# Design review: a minibinder for an LpdD-like domain

The target is an LpdD-like chaperone-like domain-containing protein from Eubacteriales, possibly a single domain of it.

Target sequence: MITTTYGKDKYMIVIDALVTEQKGITLRITGGDSPHVGAVALAVPSLNAATGEKTCDVSLLTGPGHKDRFLAEKAADMICRQTGELVSATAGVHIDNATGSDLKVLIDNTVKAAELFLEKYLR

Starting minibinder, 76 residues: MTITVRYNYEALGEDSLYDILFYARAAVENALDDMGLDPSDFEIEFEELPDEDYSGKLEDFFDQVYSDVIEFIESQ

In silico complex, binder last:
């Protein structure tokens, strides 16, 4: 299991990644004020029918008001695109009074933690 | 119901277009979440404006998108 962390205090993001040889990647994304499980994303490698280029199709299971869905979606998509692997991600991140800027900071920190994972995975 | 986000990629400049649109969608849905609405009841459209018609800046863009959604919904 590979664990990466980025950010400070209530904006800290932790990614725990389980890598199975040739069988995809499972992520658990935690952080914020009350860590929990709020959203699940599945990113599947695909081809863009219009361009023929590699992409990922992301499916998201969550209810309204679970802002951590963006973290699960972004991390799963990014890692899927960079690795070509099927990626399952759960996110449980809550922050009181999250504005658009607060949400962007959390997503950016998730991206940074995911980039740290990719540096380890792609070596 | 359709929410239109107007942008200009060259003017906003620092992120990839994919990231700009991802963060903009997140800002729209965050505003809908805060209003107690279900984002699945909405379509989000992105309209690129010509450079001469656009004056926004990246530093304010996502908060402006958030605020614009609230104002739009309140006007309905």
């Amino acid at each position: 299991m590979i664990t990466t962390t980025y950010g400070k205090d209530k904006y800290m993001i932790v990614i725990d990644a389980l890598v199975t040889e040739q069988k995809g990647i499972t992520l658990r994304i935690t952080g914020g004020d009350s860590p929990h499980v709020g959203a699940v994303a599945l990113a599947v490698p695909s081809l863009n029918a219009a361009t023929g280029e590699k992409t990922c199709d992301v499916s998201l299971l969550t209810g309204p008001g679970h802002k951590d869905r963006f973290l699960a979606e972004k991390a799963a998509d990014m890692i899927c695109r960079q690795t070509g692997e099927l990626v399952s991600a759960t996110a449980g991140v809550h922050i009181d009074n999250a504005t658009g800027s607060d949400l962007k900071v959390l997503i950016d920190n998730t991206v940074k933690a995911a980039e740290l994972f990719l540096e380890k995975y792609l070596r | 119901m359709t929410i239109t986000v107007r942008y200009n990629y060259e003017a906003l400049g620092e992120d990839s277009l994919y990231d700009i649109l991802f963060y903009a969608r997140a800002a729209v849905e965050n505003a809908l979440d805060d209003m107690g609405l279900d984002p699945s009841d909405f379509e989000i459209e992105f309209e690129e404006l010509p450079d001469e018609d656009y004056s926004g800046k990246l530093e304010d863009f996502f908060d402006q998108v958030y605020s614009d959604v609230i104002e739009f919904i309140e006007s309905q």

The site is mostly helical. Target Phe70, Leu103 and Ile107 form a hydrophobic patch, bordered by the target's basic Lys67, Arg69, Lys74, Arg81 and Lys104 and acidic Glu73, Asp77 and Asp108. All swaps are in the binder. Structures and outcomes alike are computed rather than measured, with each effect reflecting how a prediction model rates the interface.

## Along the binder's first helix

Step 1 pairs Ala26Gln with Asp34Asn. In the starting binder, Ala26 rests against target Phe70 and Asp34 forms a salt bridge with target Lys67. Predicted affinity decreases sharply, and the starting design stays. The variant cannot be placed reliably on the target. Glutamine may crowd the hydrophobic patch and asparagine gives up a complementary charge, but the two effects cannot be separated.

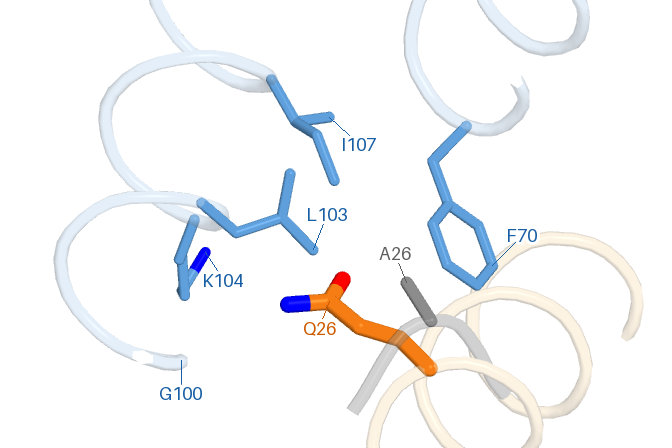
Ala26Gln is shown with the old side chain gray, the new one orange, and target residues including Phe70, Leu103 and Ile107 blue. Throughout, dashed lines are the polar contacts of just the one model drawn; the text follows the consensus of the predictions, so the two can differ.

Step 2 makes Tyr23His and Glu29Pro. Binder Tyr23 lies against target Lys104 and Ile107 and hydrogen-bonds to target Asp108, while binder Glu29 pairs with target Arg69 and touches target Phe70. The swaps are predicted to impair binding severely and are dropped. No dependable complex emerges. Proline probably disturbs the helix, and histidine may be too short to replace tyrosine's contacts.

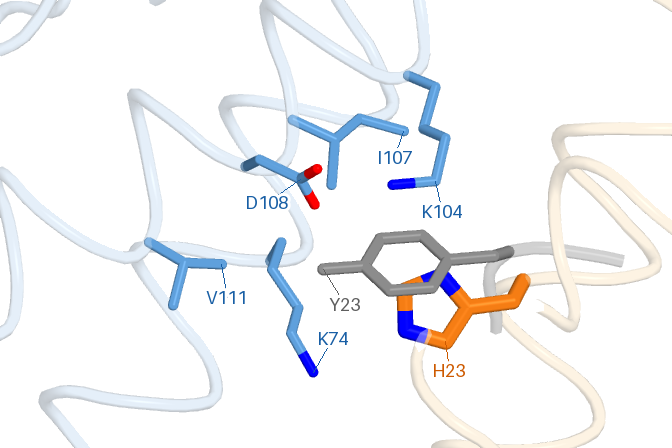
Tyr23His appears among target Lys104, Ile107, Asp108 and Val111.

Step 3 brings Tyr18Arg and Gly56Ala. Binder Tyr18 hydrogen-bonds to target Asp77, and Gly56, in a binder loop, has no lasting target contact. Predicted affinity increases, making this the running best. Arg18 forms a salt bridge with target Asp77 and lies against target Arg81 despite their like charges. The new charge pair plausibly outweighs that repulsion, although the loop alanine may also contribute.

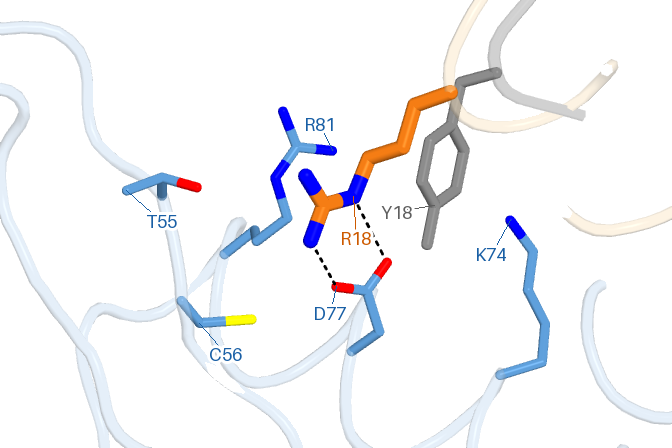
Tyr18Arg is drawn with target Thr55, Cys56, Asp77 and Arg81.

Step 4 tries Ala26Arg and Glu29Ala. Both original residues touch target Phe70, and the glutamate also bridges to target Arg69. Predicted affinity falls far below that of the running best. The binder's position becomes uncertain, so the cause can only be inferred: a long cation probably fits poorly against the hydrophobic patch, and alanine cannot keep the salt bridge.

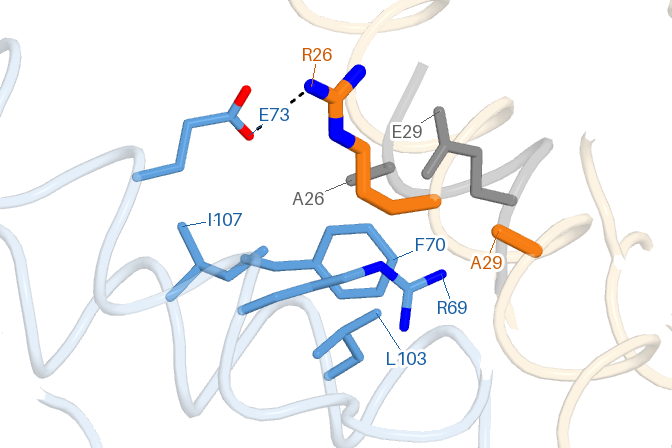
Ala26Arg and Glu29Ala are shown near target Arg69, Phe70, Glu73 and Leu103.

Step 5 combines Asn30Lys and Asp34Leu. Binder Asn30 hydrogen-bonds to target Lys67 and nestles against it and target Leu103, while binder Asp34 pairs with the same lysine. A large decrease in predicted affinity rules the pair out. Lys30 reaches the backbone of target Ala98 and touches target Thr99, Gly100 and Leu103, but brings positive charge close to target Lys67. Leu34 makes no lasting contact, and binder Asp33 switches from target Arg69 to Lys67. Adding a cation while removing an anion probably suits this basic edge poorly.

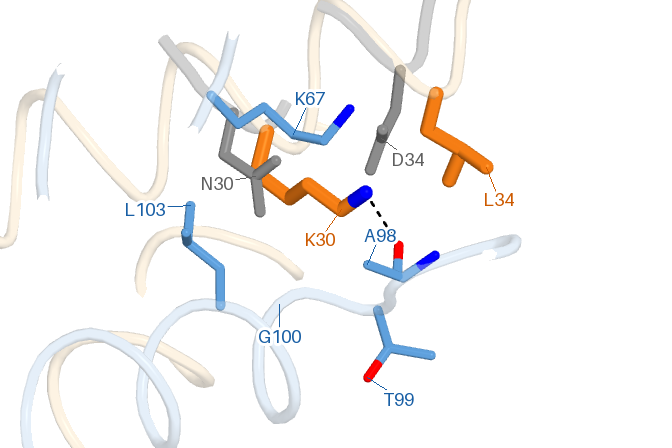
Asn30Lys and Asp34Leu appear with target Lys67, Ala98, Thr99, Gly100 and Leu103.

Step 6 replaces acids through Asp19Gln and Asp63Ser. Binder Asp19 bridges to target Lys74, and Asp63, on the binder's second helix, only grazes target Ser101 in the running best. Predicted affinity is essentially unchanged, and neither swap is kept. Gln19 just brushes the lysine, and Ser63 has no stable partner. Neither original contact seems essential in this background, so a modelled salt bridge need not contribute much.

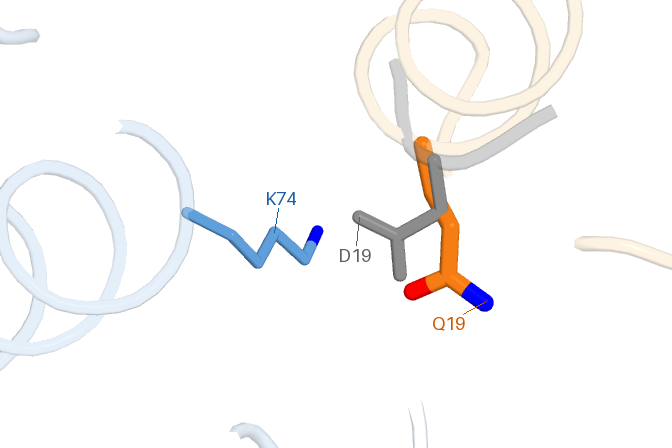
Asp19Gln is shown beside target Lys74.

Step 7 introduces Arg18Asp and Phe22Met. Binder Arg18 pairs with target Asp77 alongside target Arg81, and binder Phe22 sits among target Phe70, Glu73, Lys74 and Ile107. The combination is predicted to impair binding greatly and is discarded. No reliable arrangement of the chains results. Aspartate would face another acid, while flexible methionine may fill the central patch less well than a flat ring.

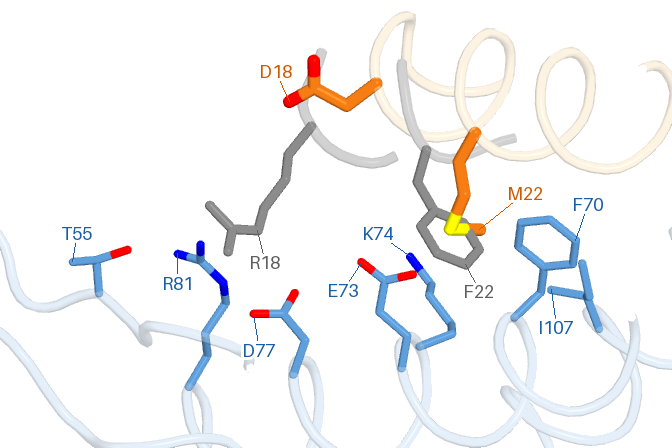
Arg18Asp and Phe22Met are drawn with target Phe70, Asp77, Arg81 and Ile107.

## The binder's loops and second helix

Step 8 makes Leu12Phe in a loop and Gln64Arg in the second helix. Neither original residue keeps contact with the target. The swaps are predicted to improve binding, and both join the running best. The new side chains make no lasting target contact either, so the contacts do not explain the gain.

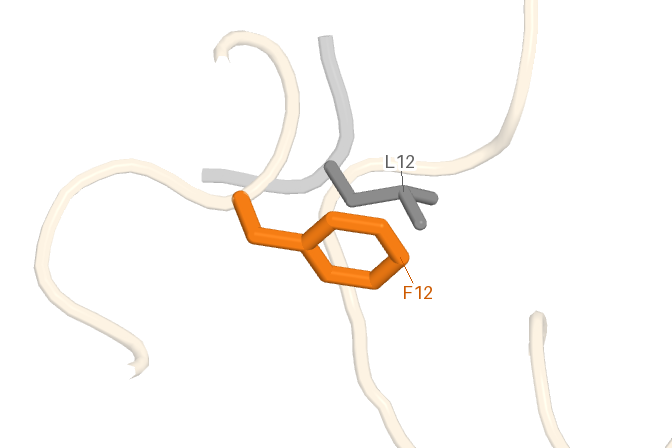
Leu12Phe is shown with no target residue near enough to draw.

Step 9 couples Ala24Gly with Glu59Asp. Ala24, in the binder's first helix, has no regular target partner, and Glu59, in its second, only skims target Lys104. Predicted affinity increases, and both swaps carry forward. Asp59 forms a salt bridge with that lysine, despite lying near the like charge of target Asp108, while Gly24 stays out of contact. The shorter acid may position its carboxylate better, though an indirect effect of the glycine cannot be excluded.

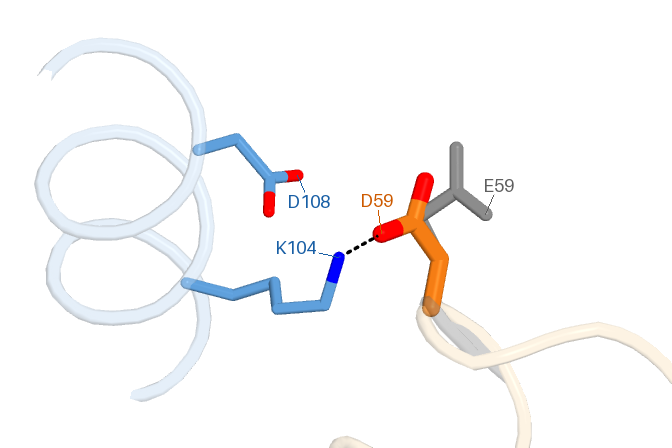
Glu59Asp appears with target Lys104 and Asp108.

## Around target Phe70 and Leu103

Step 10 tests Ala26Leu and Glu29Ile, where the original residues touch target Phe70 and the glutamate pairs with target Arg69. Predicted affinity decreases steeply, so the running best stands. Both new side chains touch target Phe70, and Leu26 also reaches target Leu103, but the salt bridge from position 29 is gone. Binder Tyr23 and Asn30 lose their hydrogen bonds to target Asp108 and Lys67, respectively, although binder Asp33 gains a bridge to that lysine. The added hydrophobic bulk may shift the helix at the expense of its polar contacts.

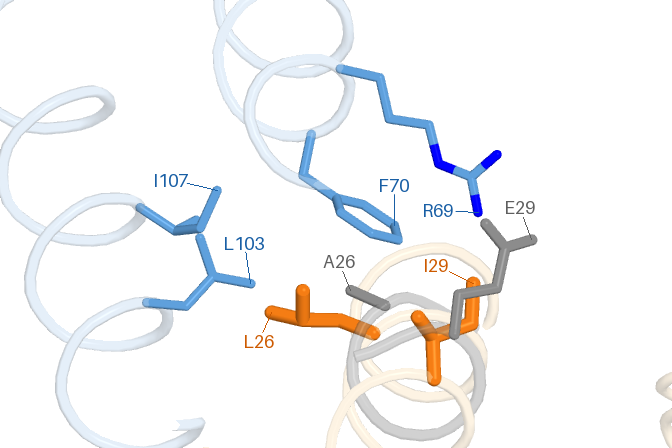
Ala26Leu and Glu29Ile are shown with target Arg69, Phe70, Leu103 and Ile107.

Step 11 joins Phe22Met to Asp34Leu. The phenylalanine contacts target Phe70, Glu73, Lys74 and Ile107, and the aspartate pairs with target Lys67. This variant is predicted to impair binding severely and is set aside. It has no trustworthy placement on the target. Losing both aromatic packing and a charge pair is a likely cause, but neither swap is tested alone.

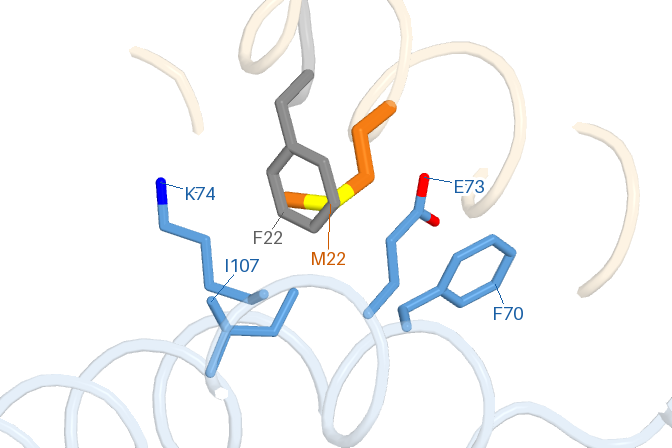
Phe22Met is drawn among target Phe70, Glu73, Lys74 and Ile107.

Step 12 makes Asn30His and Ile70Val. Binder Asn30 now hydrogen-bonds to target Lys67 and the backbone of target Gly100 while touching target Leu103. Binder Ile70, in the second helix, has no lasting target contact. Predicted affinity decreases, and the swaps are dropped. His30 preserves the asparagine's contacts and adds a backbone hydrogen bond with target Lys67, while Val70 remains uninvolved. These contacts do not account for the loss.

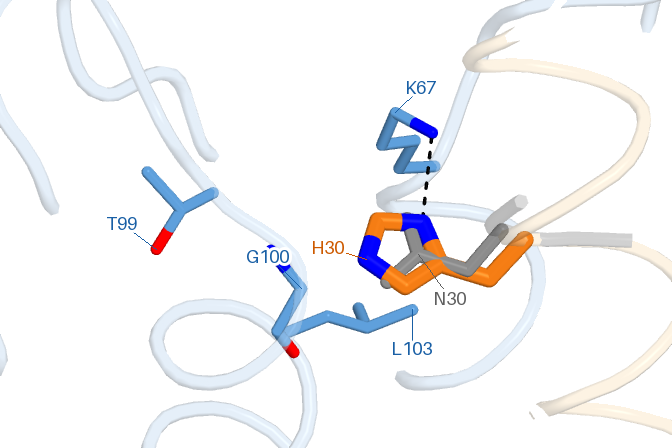
Asn30His appears with target Lys67, Thr99, Gly100 and Leu103.

## The flanks at target Asp77 and Lys104

Step 13 introduces Arg18Phe and Asp63Leu. In the running best, Arg18 hydrogen-bonds to target Thr55 and the backbone of target Cys56, besides meeting target Asp77 and Arg81. Binder Asp63 hydrogen-bonds to target Ser101. Predicted affinity decreases greatly, and neither swap survives. Phe18 merely leans on target Asp77 and Leu63 on target Ser101, and binder Asn30 loses its bond to target Gly100. Covering polar groups without offering hydrogen bonds is probably costly.

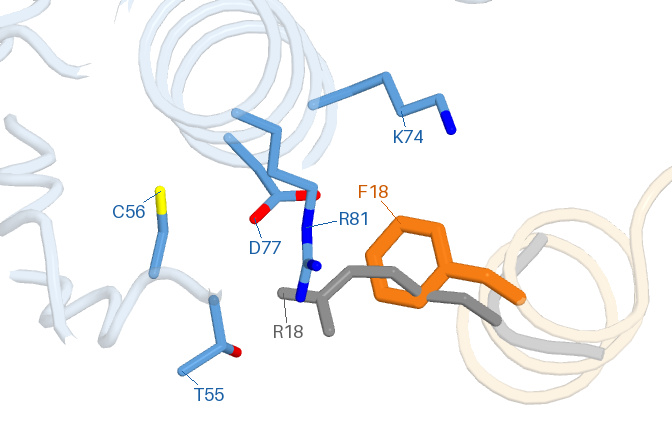
Arg18Phe is shown with target Thr55, Cys56, Asp77 and Arg81.

Step 14 changes neighbours on the second helix with Phe62Asp and Asp63Asn. The phenylalanine lies against target Leu103 and Lys104, and the original aspartate bonds to target Ser101. The pair is predicted to impair binding heavily, leaving the running best in place. Asp62 touches only the lysine, without forming a salt bridge, and Asn63 has no stable contact. Since position 63 tolerates serine in step 6, lost hydrophobic packing at 62 is the likelier cause.

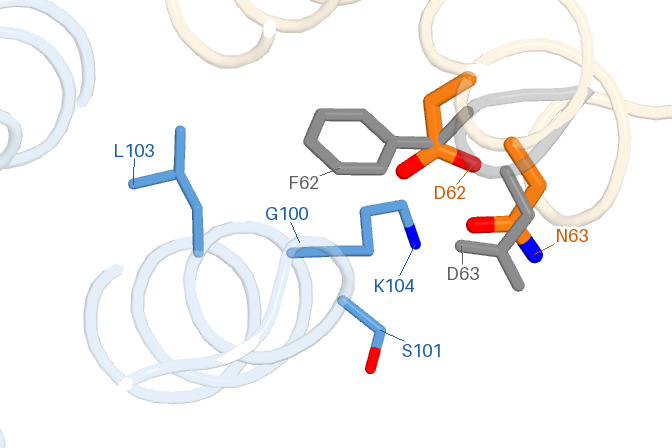
Phe62Asp and Asp63Asn appear with target Gly100, Ser101, Leu103 and Lys104.

Step 15 tries Tyr23Asn and Arg25Phe. On the binder's first helix, Tyr23 engages target Lys104, Ile107 and Asp108, and Arg25 forms a salt bridge with target Glu73. Predicted affinity drops sharply, and the variant is discarded. Its modelled position is too uncertain for contacts to be read. Asparagine probably lacks tyrosine's reach and packing surface, and phenylalanine cannot replace a charge pair.

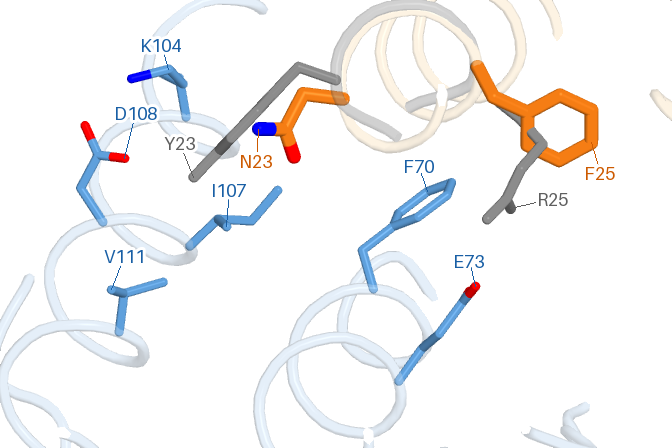
The Tyr23Asn and Arg25Phe variant is laid onto the earlier design's pose, beside target Phe70, Glu73, Lys104, Ile107 and Asp108.

## The basic edge at target Lys67 and Arg69

Step 16 pairs Glu29Asp with Asp34Ser. Binder Glu29 bridges to target Arg69 and touches target Phe70, and binder Asp34 bridges to target Lys67. The swaps are predicted to impair binding and are not kept. Asp29 retains both contacts, but Ser34 finds no partner. Binder Asp33 turns from target Arg69 to Lys67, and binder Asp63 loses its bond to target Ser101. The remaining acids may be spread too thinly across this basic edge.

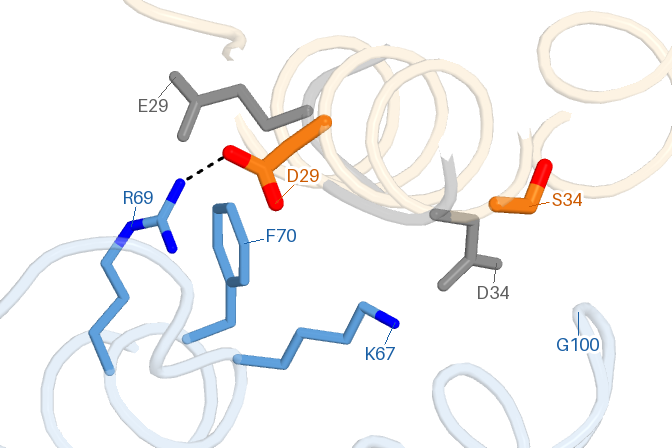
Glu29Asp and Asp34Ser are drawn with target Lys67, Arg69, Phe70 and Gly100.

Step 17 moves a negative charge along the helix through Glu29Gln and Asn30Asp. The glutamate meets target Arg69 and Phe70, and the asparagine meets target Lys67, Gly100 and Leu103. A large decrease in predicted affinity leaves the running best unchanged. Gln29 keeps only its contact with target Phe70. Asp30 gains a salt bridge to target Lys67 but lacks the bond to the Gly100 backbone, and binder Asp63 loses its bond to target Ser101. The new charge pair apparently cannot repay these losses.

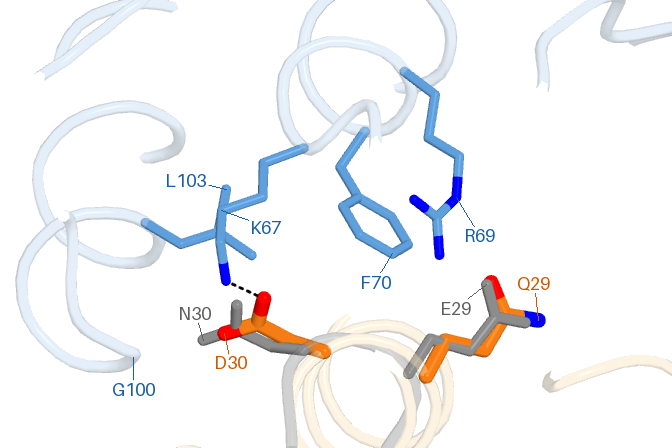
Glu29Gln and Asn30Asp are shown with target Lys67, Arg69, Phe70, Gly100 and Leu103.

Step 18 combines Asn30Gln and Pro39Leu. Binder Asn30 hydrogen-bonds to target Lys67 and Gly100, while Pro39, in a binder loop, brushes target Arg69. Predicted affinity decreases steeply, and both swaps are dropped. Gln30 lies against target Lys67, Gly100 and Leu103 with neither hydrogen bond, and Leu39 remains marginal. Binder Asp33 trades target Arg69 for Lys67, and binder Asp34 and Asp63 gain polar contacts, while binder Arg18 and Tyr23 lose their contacts with target Thr55 and Lys104, respectively. The longer amide may unsettle the helix, though removing proline could also alter the loop.

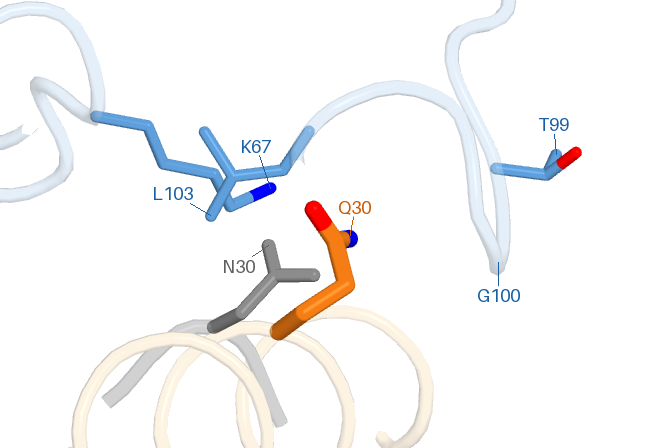
Asn30Gln appears beside target Lys67, Thr99, Gly100 and Leu103.

## The whole interface

The best design overall comes from step 9 and carries Leu12Phe, Tyr18Arg, Ala24Gly, Gly56Ala, Glu59Asp and Gln64Arg. Its predicted affinity is far above the starting design's, and its interface is modelled with confidence.

Final sequence: MTITVRYNYEAFGEDSLRDILFYGRAAVENALDDMGLDPSDFEIEFEELPDEDYSAKLDDFFDRVYSDVIEFIESQ

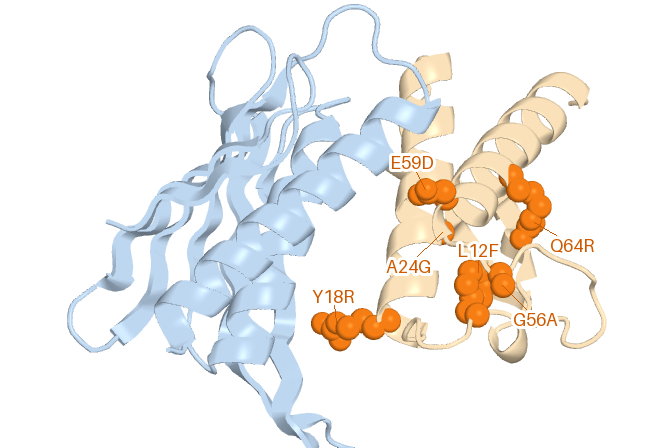
The final complex shows the target in pale blue and the binder in pale orange, with side chains that differ from the start as orange spheres.

Because every step changes two residues, preferences at single positions are inferences. At the centre, the predictions favor aromatic binder residues Phe22, Tyr23 and Phe62 over target Phe70, Leu103, Lys104 and Ile107, with tyrosine also bonding to target Asp108. They favor a small residue at binder position 26, where glutamine, arginine and leucine all accompany large losses.

Around that centre, they favor complementary charges: binder Arg18 facing target Asp77, binder Asp59 facing target Lys104, and the binder's acids at 29, 33 and 34 facing target Arg69 and Lys67. Binder Arg25 opposite target Glu73 may also matter, whereas binder Asp19 and Asp63 seem more negotiable. Asparagine is favored at binder position 30, where it bonds to both target Lys67 and the target backbone.

The predictions argue against bulk at binder position 26, proline within the first helix, loss of the central rings, an acidic or hydrophobic residue at 18, and removal of the acids facing the target's basic edge.